A minibinder against a Neisseria MarR family regulator

The site on this MarR family transcriptional regulator from Neisseria posed a mixed chemical problem. Its helices and loops presented nonpolar side chains among amides, hydroxyls and charges, and a binder covering such a surface has to compensate for the water it strips from the polar groups.

Target sequence: MNQLDQLGTRINLICNVFDKWIGQQDLNYNLFAVLYTLATEGSRTQKHIGEKWSLPKQTVSGVCKTLAGQGLIEWQEGEQDRRKRLLSLTETGKAYAAPLTESAQEFSDKVFATFGDKRTTRLFADLDALAEVMEKTISENKK

Starting binder sequence: SIFGYIPARRLLYYLEDISKIPDREEAIEKLKGLLQDGREYYEKTGREEVREVIERAERALRELQ

This is the structural model for those sequences.
Amino acid sequence: MNQLDQLGTRINLICNVFDKWIGQQDLNYNLFAVLYTLATEGSRTQKHIGEKWSLPKQTVSGVCKTLAGQGLIEWQEGEQDRRKRLLSLTETGKAYAAPLTESAQEFSDKVFATFGDKRTTRLFADLDALAEVMEKTISENKK
Amino acid sequence: SIFGYIPARRLLYYLEDISKIPDREEAIEKLKGLLQDGREYYEKTGREEVREVIERAERALRELQ
């Protein structure tokens, strides 16, 4: 098994643990991506959310329509293409998302305090460096 | 491959969410959107995991129509 496969295994493990934590919030990844982004970043477009969380285009659109139908999110008026409109949490959506953001902060704090501050900094720097090397290698390998 | 499995899983979550929609016309519209995403991914990648989600979505669409 080459090192790219080993990297993929580790990424999948972390993603599975994250999905498990999201499930404990009574959500799935797609629902979490929309609600959490709007709760922590403020109003954002569907395009922003889809790109940040790597969601398929029709999937993010359909999820947003579902959440809007449940009264949790809304589009701002004026733009006919919903994908270009800013989405916001409603007052009901803010009340729903508040414990979600609190739980996420608590989870993050516990994980990284246990893992260690210096250890976390090194991990993030190494991941950034690896991504840069991978991007450079792609650029050198002409399509 | 890990890089194909993650997109299939996001489509599967969406399919599961659609299955809970009581309004027939809304579910049909969303299944068509899911199929558009799935077919695009399958065309680019050929990944079996995506084809399986597509087949489930197609079956669900036939049952509603």

All structures and changes in binding were predicted by computation, and none was measured. Each mutant was made from the best design up to that point, called the working design, and compared with it.

Mutant 1. D37Y replaced an aspartate in binder helix 2 that lay against target Pro56 and Gln58 and hydrogen-bonded to Thr59 and the backbone of Gln58 and Thr59. With this mutation, the binder was predicted to bind less tightly, and Asp37 was retained. The mutant could not be placed reliably, but tyrosine probably could not reproduce the compact carboxylate's hydrogen bonds.

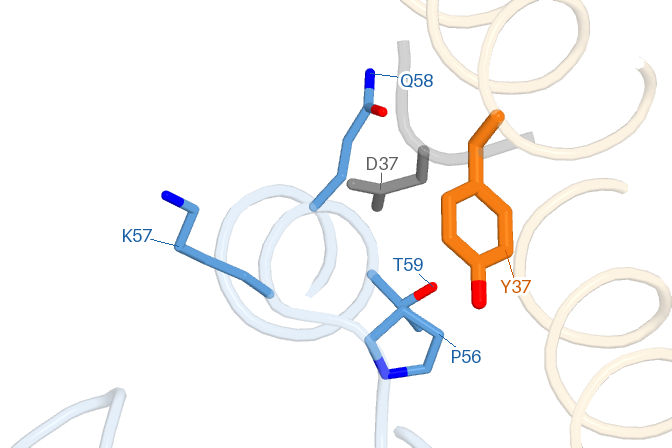
D37Y is shown with target Pro56, Lys57, Gln58 and Thr59, with the old side chain gray, the new one orange and target residues blue. Only one of the repeated predictions is pictured each time, with dashes for its possible hydrogen bonds; the description keeps to bonds found in a majority of the models.

Mutant 2. E29R reversed the charge of a helix 2 glutamate that grazed target Lys65. Predicted binding went down, and the mutation was dropped. The new binding arrangement was uncertain, although repulsion between arginine and that lysine was a plausible cause.

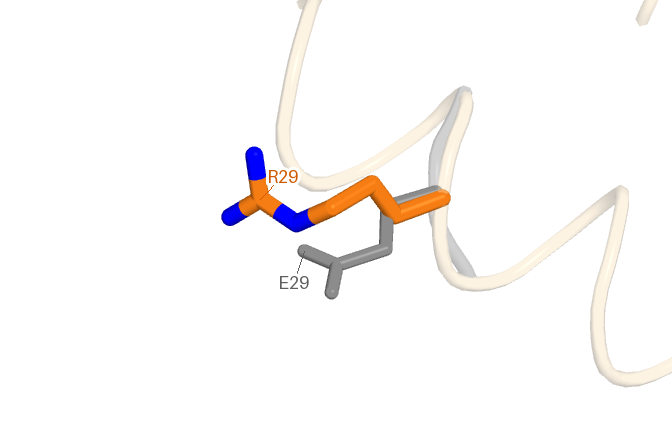
E29R is shown with the old binder laid onto the new pose and no target residue close enough to draw.

Mutant 3. K30Q removed a helix 2 lysine that rested on target Gly62 and hydrogen-bonded to its backbone and to Thr66. Computed affinity improved greatly, and this became the working design. Gln30 only brushed target Gly62 and Lys65, while binder Tyr14 left target Val63 to lie against Gln58 and bond to its backbone. The gain may have come from removing a positive charge near Lys65, from reseating Tyr14, or from both.

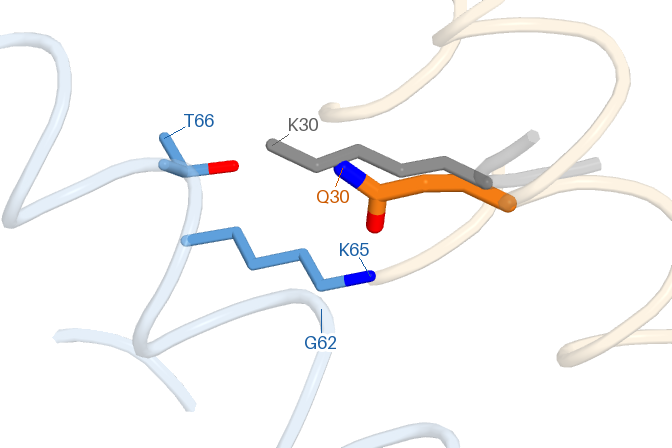
K30Q is shown with target Gly62, Lys65 and Thr66.

Mutant 4. Q30Y and Y41V changed two helix 2 residues, the glutamine beside target Gly62 and Lys65 and a tyrosine that covered target Pro56. The pair seemed to hurt modelled binding severely and was discarded. No dependable structure emerged. Crowding at position 30 or lost coverage of the proline could have contributed, but the effects were not separated.

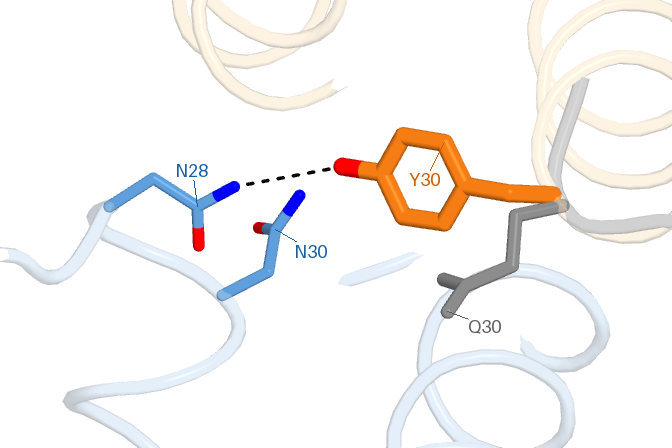
Q30Y is shown with target Asn28 and Asn30, the old binder laid onto the new pose.

Mutant 5. R10Y replaced a helix 1 arginine that contacted target Tyr29 and Leu55, its side chain hydrogen-bonding to Tyr29 and the backbone of Trp53 and Ser54. The mutation undermined the predicted interaction, so Arg10 stayed. Tyr10 preserved the packing and a main-chain bond to target Asn30 but lost the side-chain bonds, and binder Phe3 lost contact with target Ile11. The ring apparently could not replace arginine's several hydrogen-bond donors.

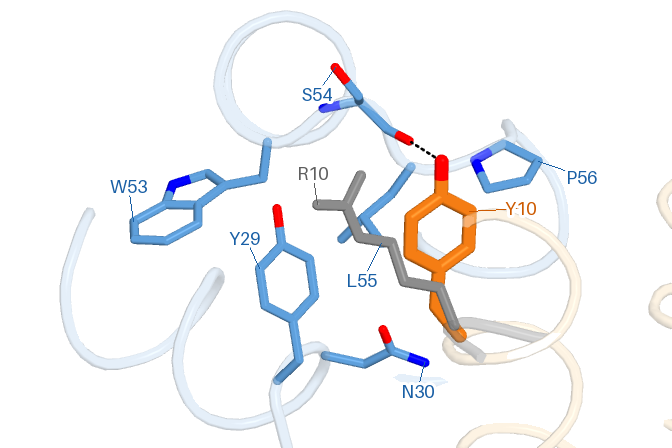
R10Y is shown with target Tyr29, Asn30 and Trp53 through Pro56.

Mutant 6. E26Y and Q36H altered helix 2, where Glu26 lightly touched target Lys65 and Gln36 leaned on target Gln58. With both mutations, the binder was expected to bind far less tightly, and neither was kept. Its placement was too uncertain for contacts to explain the result or implicate either mutation.

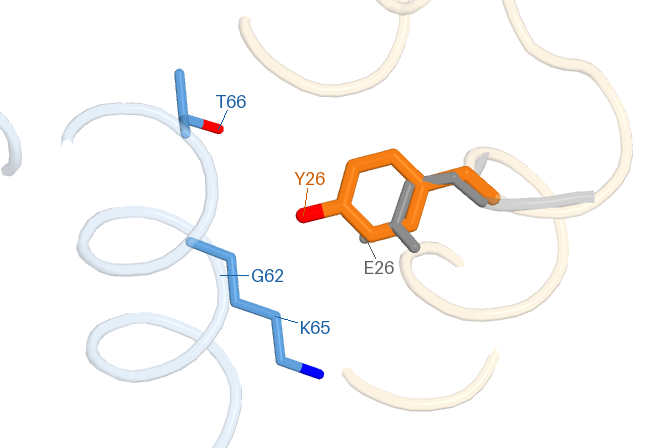
E26Y is shown with target Gly62, Lys65 and Thr66.

Mutant 7. I2S and Y5E made the start of helix 1 more polar, where Ile2 had sat against target Gly8 and Tyr5 had scarcely reached target Asn12. Predicted binding rose sharply, and both were carried forward. Ser2 kept the Gly8 contact and hydrogen-bonded to target Thr9, and Glu5 bonded to Asn12, although binder Phe3 lost target Ile11. Pairing polar groups probably suited this stretch of target helix, but neither mutation could be credited alone.

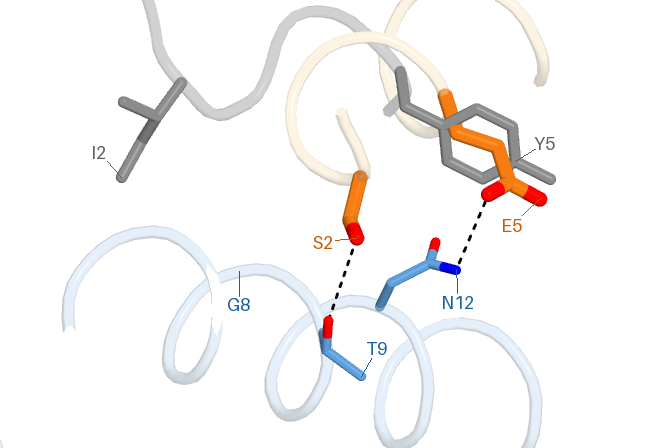
I2S and Y5E are shown with target Gly8, Thr9 and Asn12, the old binder laid onto the new pose.

Mutant 8. D17S shortened a helix 1 residue that hydrogen-bonded to target Asn28, and Q36K added charge where helix 2 met target Gln58. Computed affinity worsened greatly, and the pair was rejected. Ser17 hardly reached Asn28, whereas Lys36 still lay against Gln58. The missing hydrogen bond was a likely contributor, though the added charge could also have mattered.

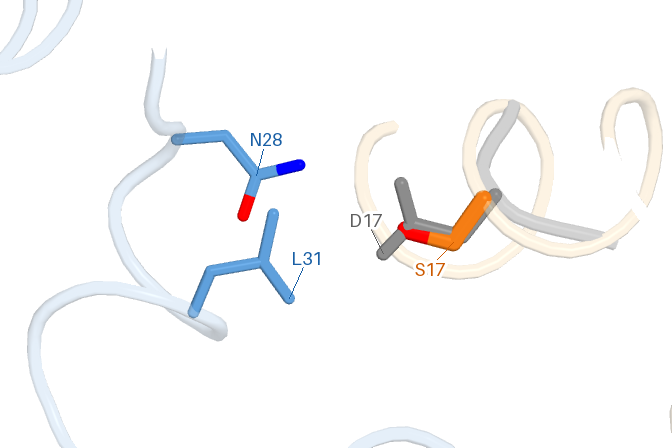
D17S is shown with target Asn28 and Leu31.

Mutant 9. R10N and Y14N shrank two helix 1 residues. In this working design, Arg10 lay against target Tyr29 and Leu55, while Tyr14 spanned target Gln58, Thr59 and Gly62 and bonded to the Gln58 backbone. The pair appeared to hurt modelled binding badly and was not kept. Asn10 retained the arginine's contacts, but Asn14 reached only Thr59, to which it hydrogen-bonded. This suggested a cost from losing the broad ring, without excluding one at position 10.

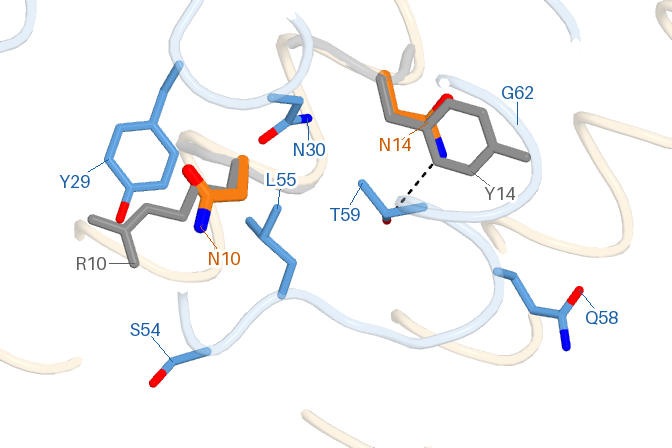
R10N and Y14N are shown with target Tyr29, Asn30, Ser54, Leu55, Gln58, Thr59 and Gly62.

Mutant 10. E29W and D37N removed two helix 2 carboxylates: Glu29, by then in a salt bridge with target Lys65, and Asp37, bonded to target Gln58 and Thr59. Together they strongly undermined the predicted interaction, and both acids were retained. No trustworthy pose was obtained. The result fitted a need for negative charge here, although tryptophan's bulk was another possible cause.

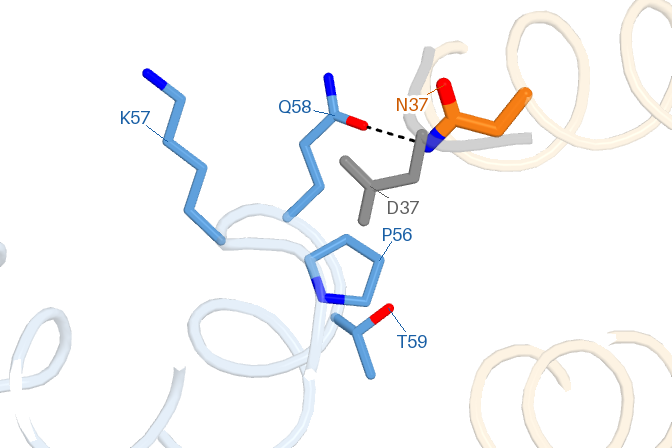
D37N is shown with target Pro56, Lys57, Gln58 and Thr59.

Mutant 11. S2N replaced the helix 1 serine that touched target Gly8 and bonded to Thr9. With it, the binder was predicted to bind about as tightly, and the working design was unchanged. Asn2 kept the Thr9 bond and exchanged the Gly8 contact for a main-chain bond to target Asn12, apparently an even trade.

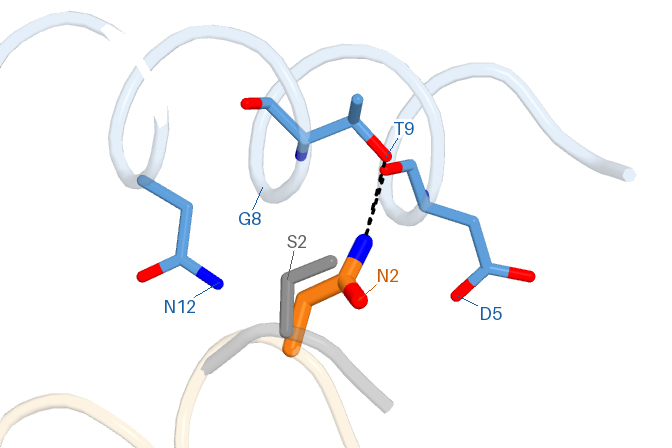
S2N is shown with target Asp5, Gly8, Thr9 and Asn12.

Mutant 12. Q30I put a branched, nonpolar residue in place of the helix 2 glutamine that skimmed target Gly62 and Lys65. Predicted binding fell steeply, and Gln30 stayed. The complex was not modelled with confidence, so contacts offered no explanation. Taken with the lysine and tyrosine variants, the result suggested a preference for a flexible, uncharged polar side chain.

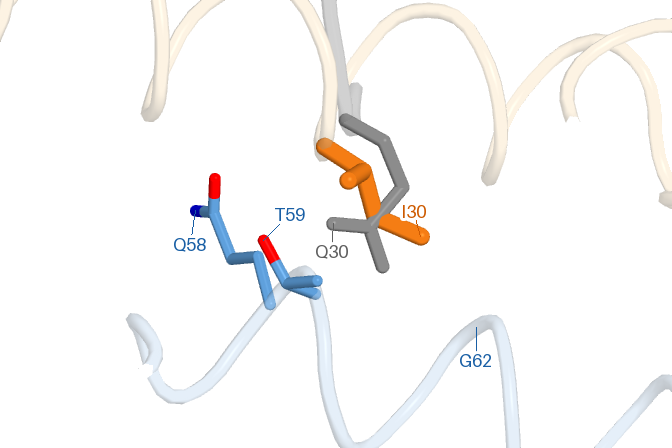
Q30I is shown with target Gln58, Thr59 and Gly62, the old binder laid onto the new pose.

Mutant 13. D37Y was made again in the newer working design, where Asp37 still bonded to target Gln58 and Thr59. Computed affinity worsened greatly, and the mutation was dropped. Tyr37 lay against target Pro56 and Gln58 but made none of the aspartate's hydrogen bonds. Elsewhere, the binder gained packing against target Ile11, Asn30 and Leu31 but lost other contacts, including the bond from its Ser2 to target Thr9. Added packing apparently could not repay the lost polar network.

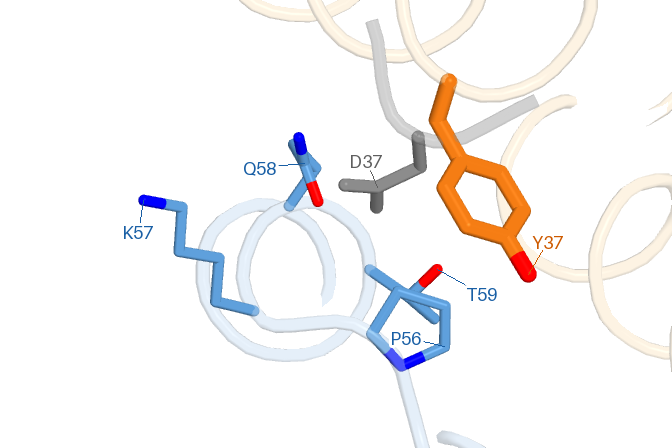
D37Y is shown with target Pro56 through Thr59.

Mutant 14. S2P and F3W changed the start of helix 1, where Ser2 touched target Gly8 and bonded to Thr9, and Phe3 rested on target Leu4 and Gly8. The pair seemed to help modelled binding and was adopted. Pro2 lay against Gly8 and Thr9 without the hydrogen bond. Trp3 covered target Leu4, Leu7, Gly8 and Ile11 and bonded to the Leu4 backbone, while binder Arg9 gained a bond to target Asn12. The larger indole plausibly fitted this nonpolar patch, and proline is often tolerated where a helix begins, but their contributions were not isolated.

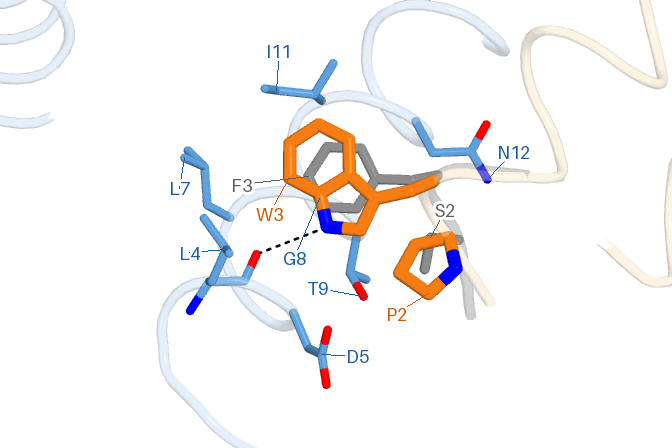
S2P and F3W are shown with target Leu4, Asp5, Leu7, Gly8, Thr9, Ile11 and Asn12.

Mutant 15. Y13F and Y14R altered adjacent helix 1 tyrosines. Tyr13 had bonded to target Asp19 and touched Asn28 and Tyr29, while Tyr14 covered target Gln58, Thr59 and Gly62. The predicted interaction was severely undermined, and both tyrosines stayed. The mutant's position on the target was unresolved. Loss of the Tyr13 hydroxyl and replacement of the Tyr14 ring by a charged chain were both plausible causes.

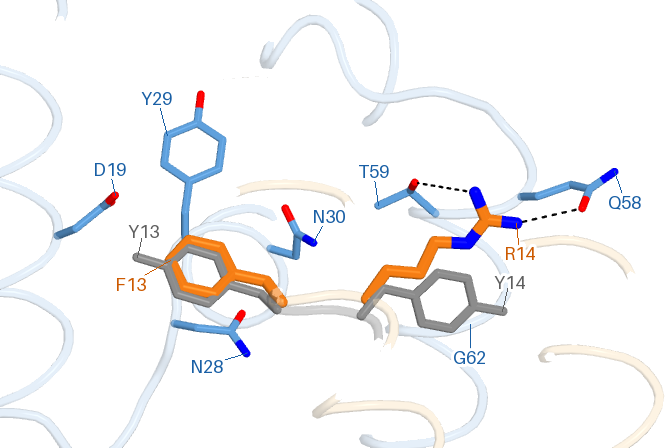
Y13F and Y14R are shown with target Asp19, Asn28, Tyr29, Asn30, Gln58, Thr59 and Gly62.

Mutant 16. R47Y replaced an arginine in a binder loop that had no persistent contact with the target. With this mutation, the binder was predicted to bind more tightly, and it became the working design. Tyr47 made no lasting contact either, and the only addition was between binder Pro2 and target Asp5. The contacts did not readily explain the gain, which may have been indirect.

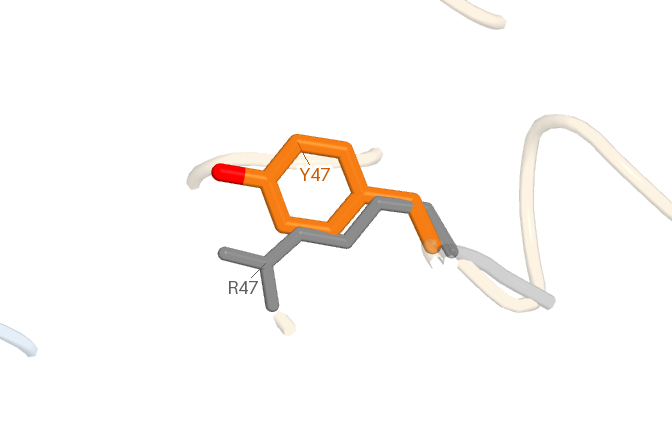
R47Y is shown with no target residue close enough to draw.

The best design overall was mutant 16, which carried I2P, F3W, Y5E, K30Q and R47Y relative to the start. It was predicted to bind far better than the starting binder, and its interface was modelled with confidence.

Final binder sequence: SPWGEIPARRLLYYLEDISKIPDREEAIEQLKGLLQDGREYYEKTGYEEVREVIERAERALRELQ

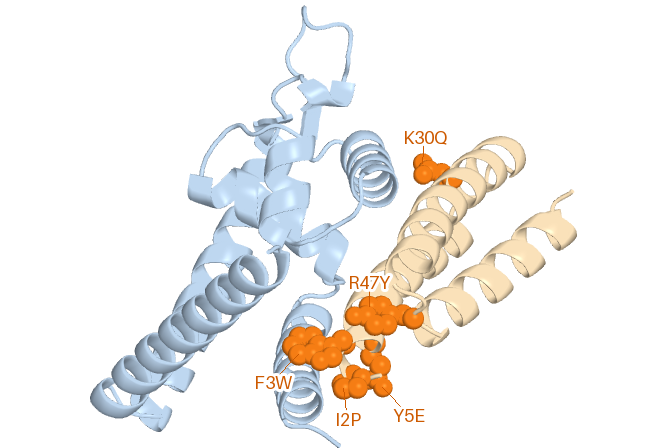
The final complex is shown with the target pale blue, the binder pale orange and side chains that differ from the start as orange spheres.

The predictions favored a binder that matched the target's chemistry patch by patch. At the start of helix 1, this meant a large aromatic at position 3 over target Leu4, Leu7 and Ile11, a compact residue at position 2, and a hydrogen-bonding glutamate at position 5 facing target Asn12, although these gains came from paired mutations. Binder Ile6 and Arg9 also contacted this target helix but were never varied.

Further along, the predictions favored arginine at position 10, donating hydrogen bonds near target Tyr29 and Trp53, and aspartate at position 37, bonding to target Gln58 and Thr59. Near target Lys65, they favored an acid at position 29 and neutral glutamine at position 30. Single mutations supported all four. Support for binder Tyr13 against target Asp19, Tyr14 across Gln58, Thr59 and Gly62, Asp17 at Asn28 and Gln36 at Gln58 came only from double mutants, while tyrosine at position 47 was preferred for unclear reasons. The changes to avoid were placing positive charge near target Lys65, putting branched or bulky nonpolar groups at position 30, and exchanging the hydrogen bonds of Arg10 or Asp37 for aromatic packing alone.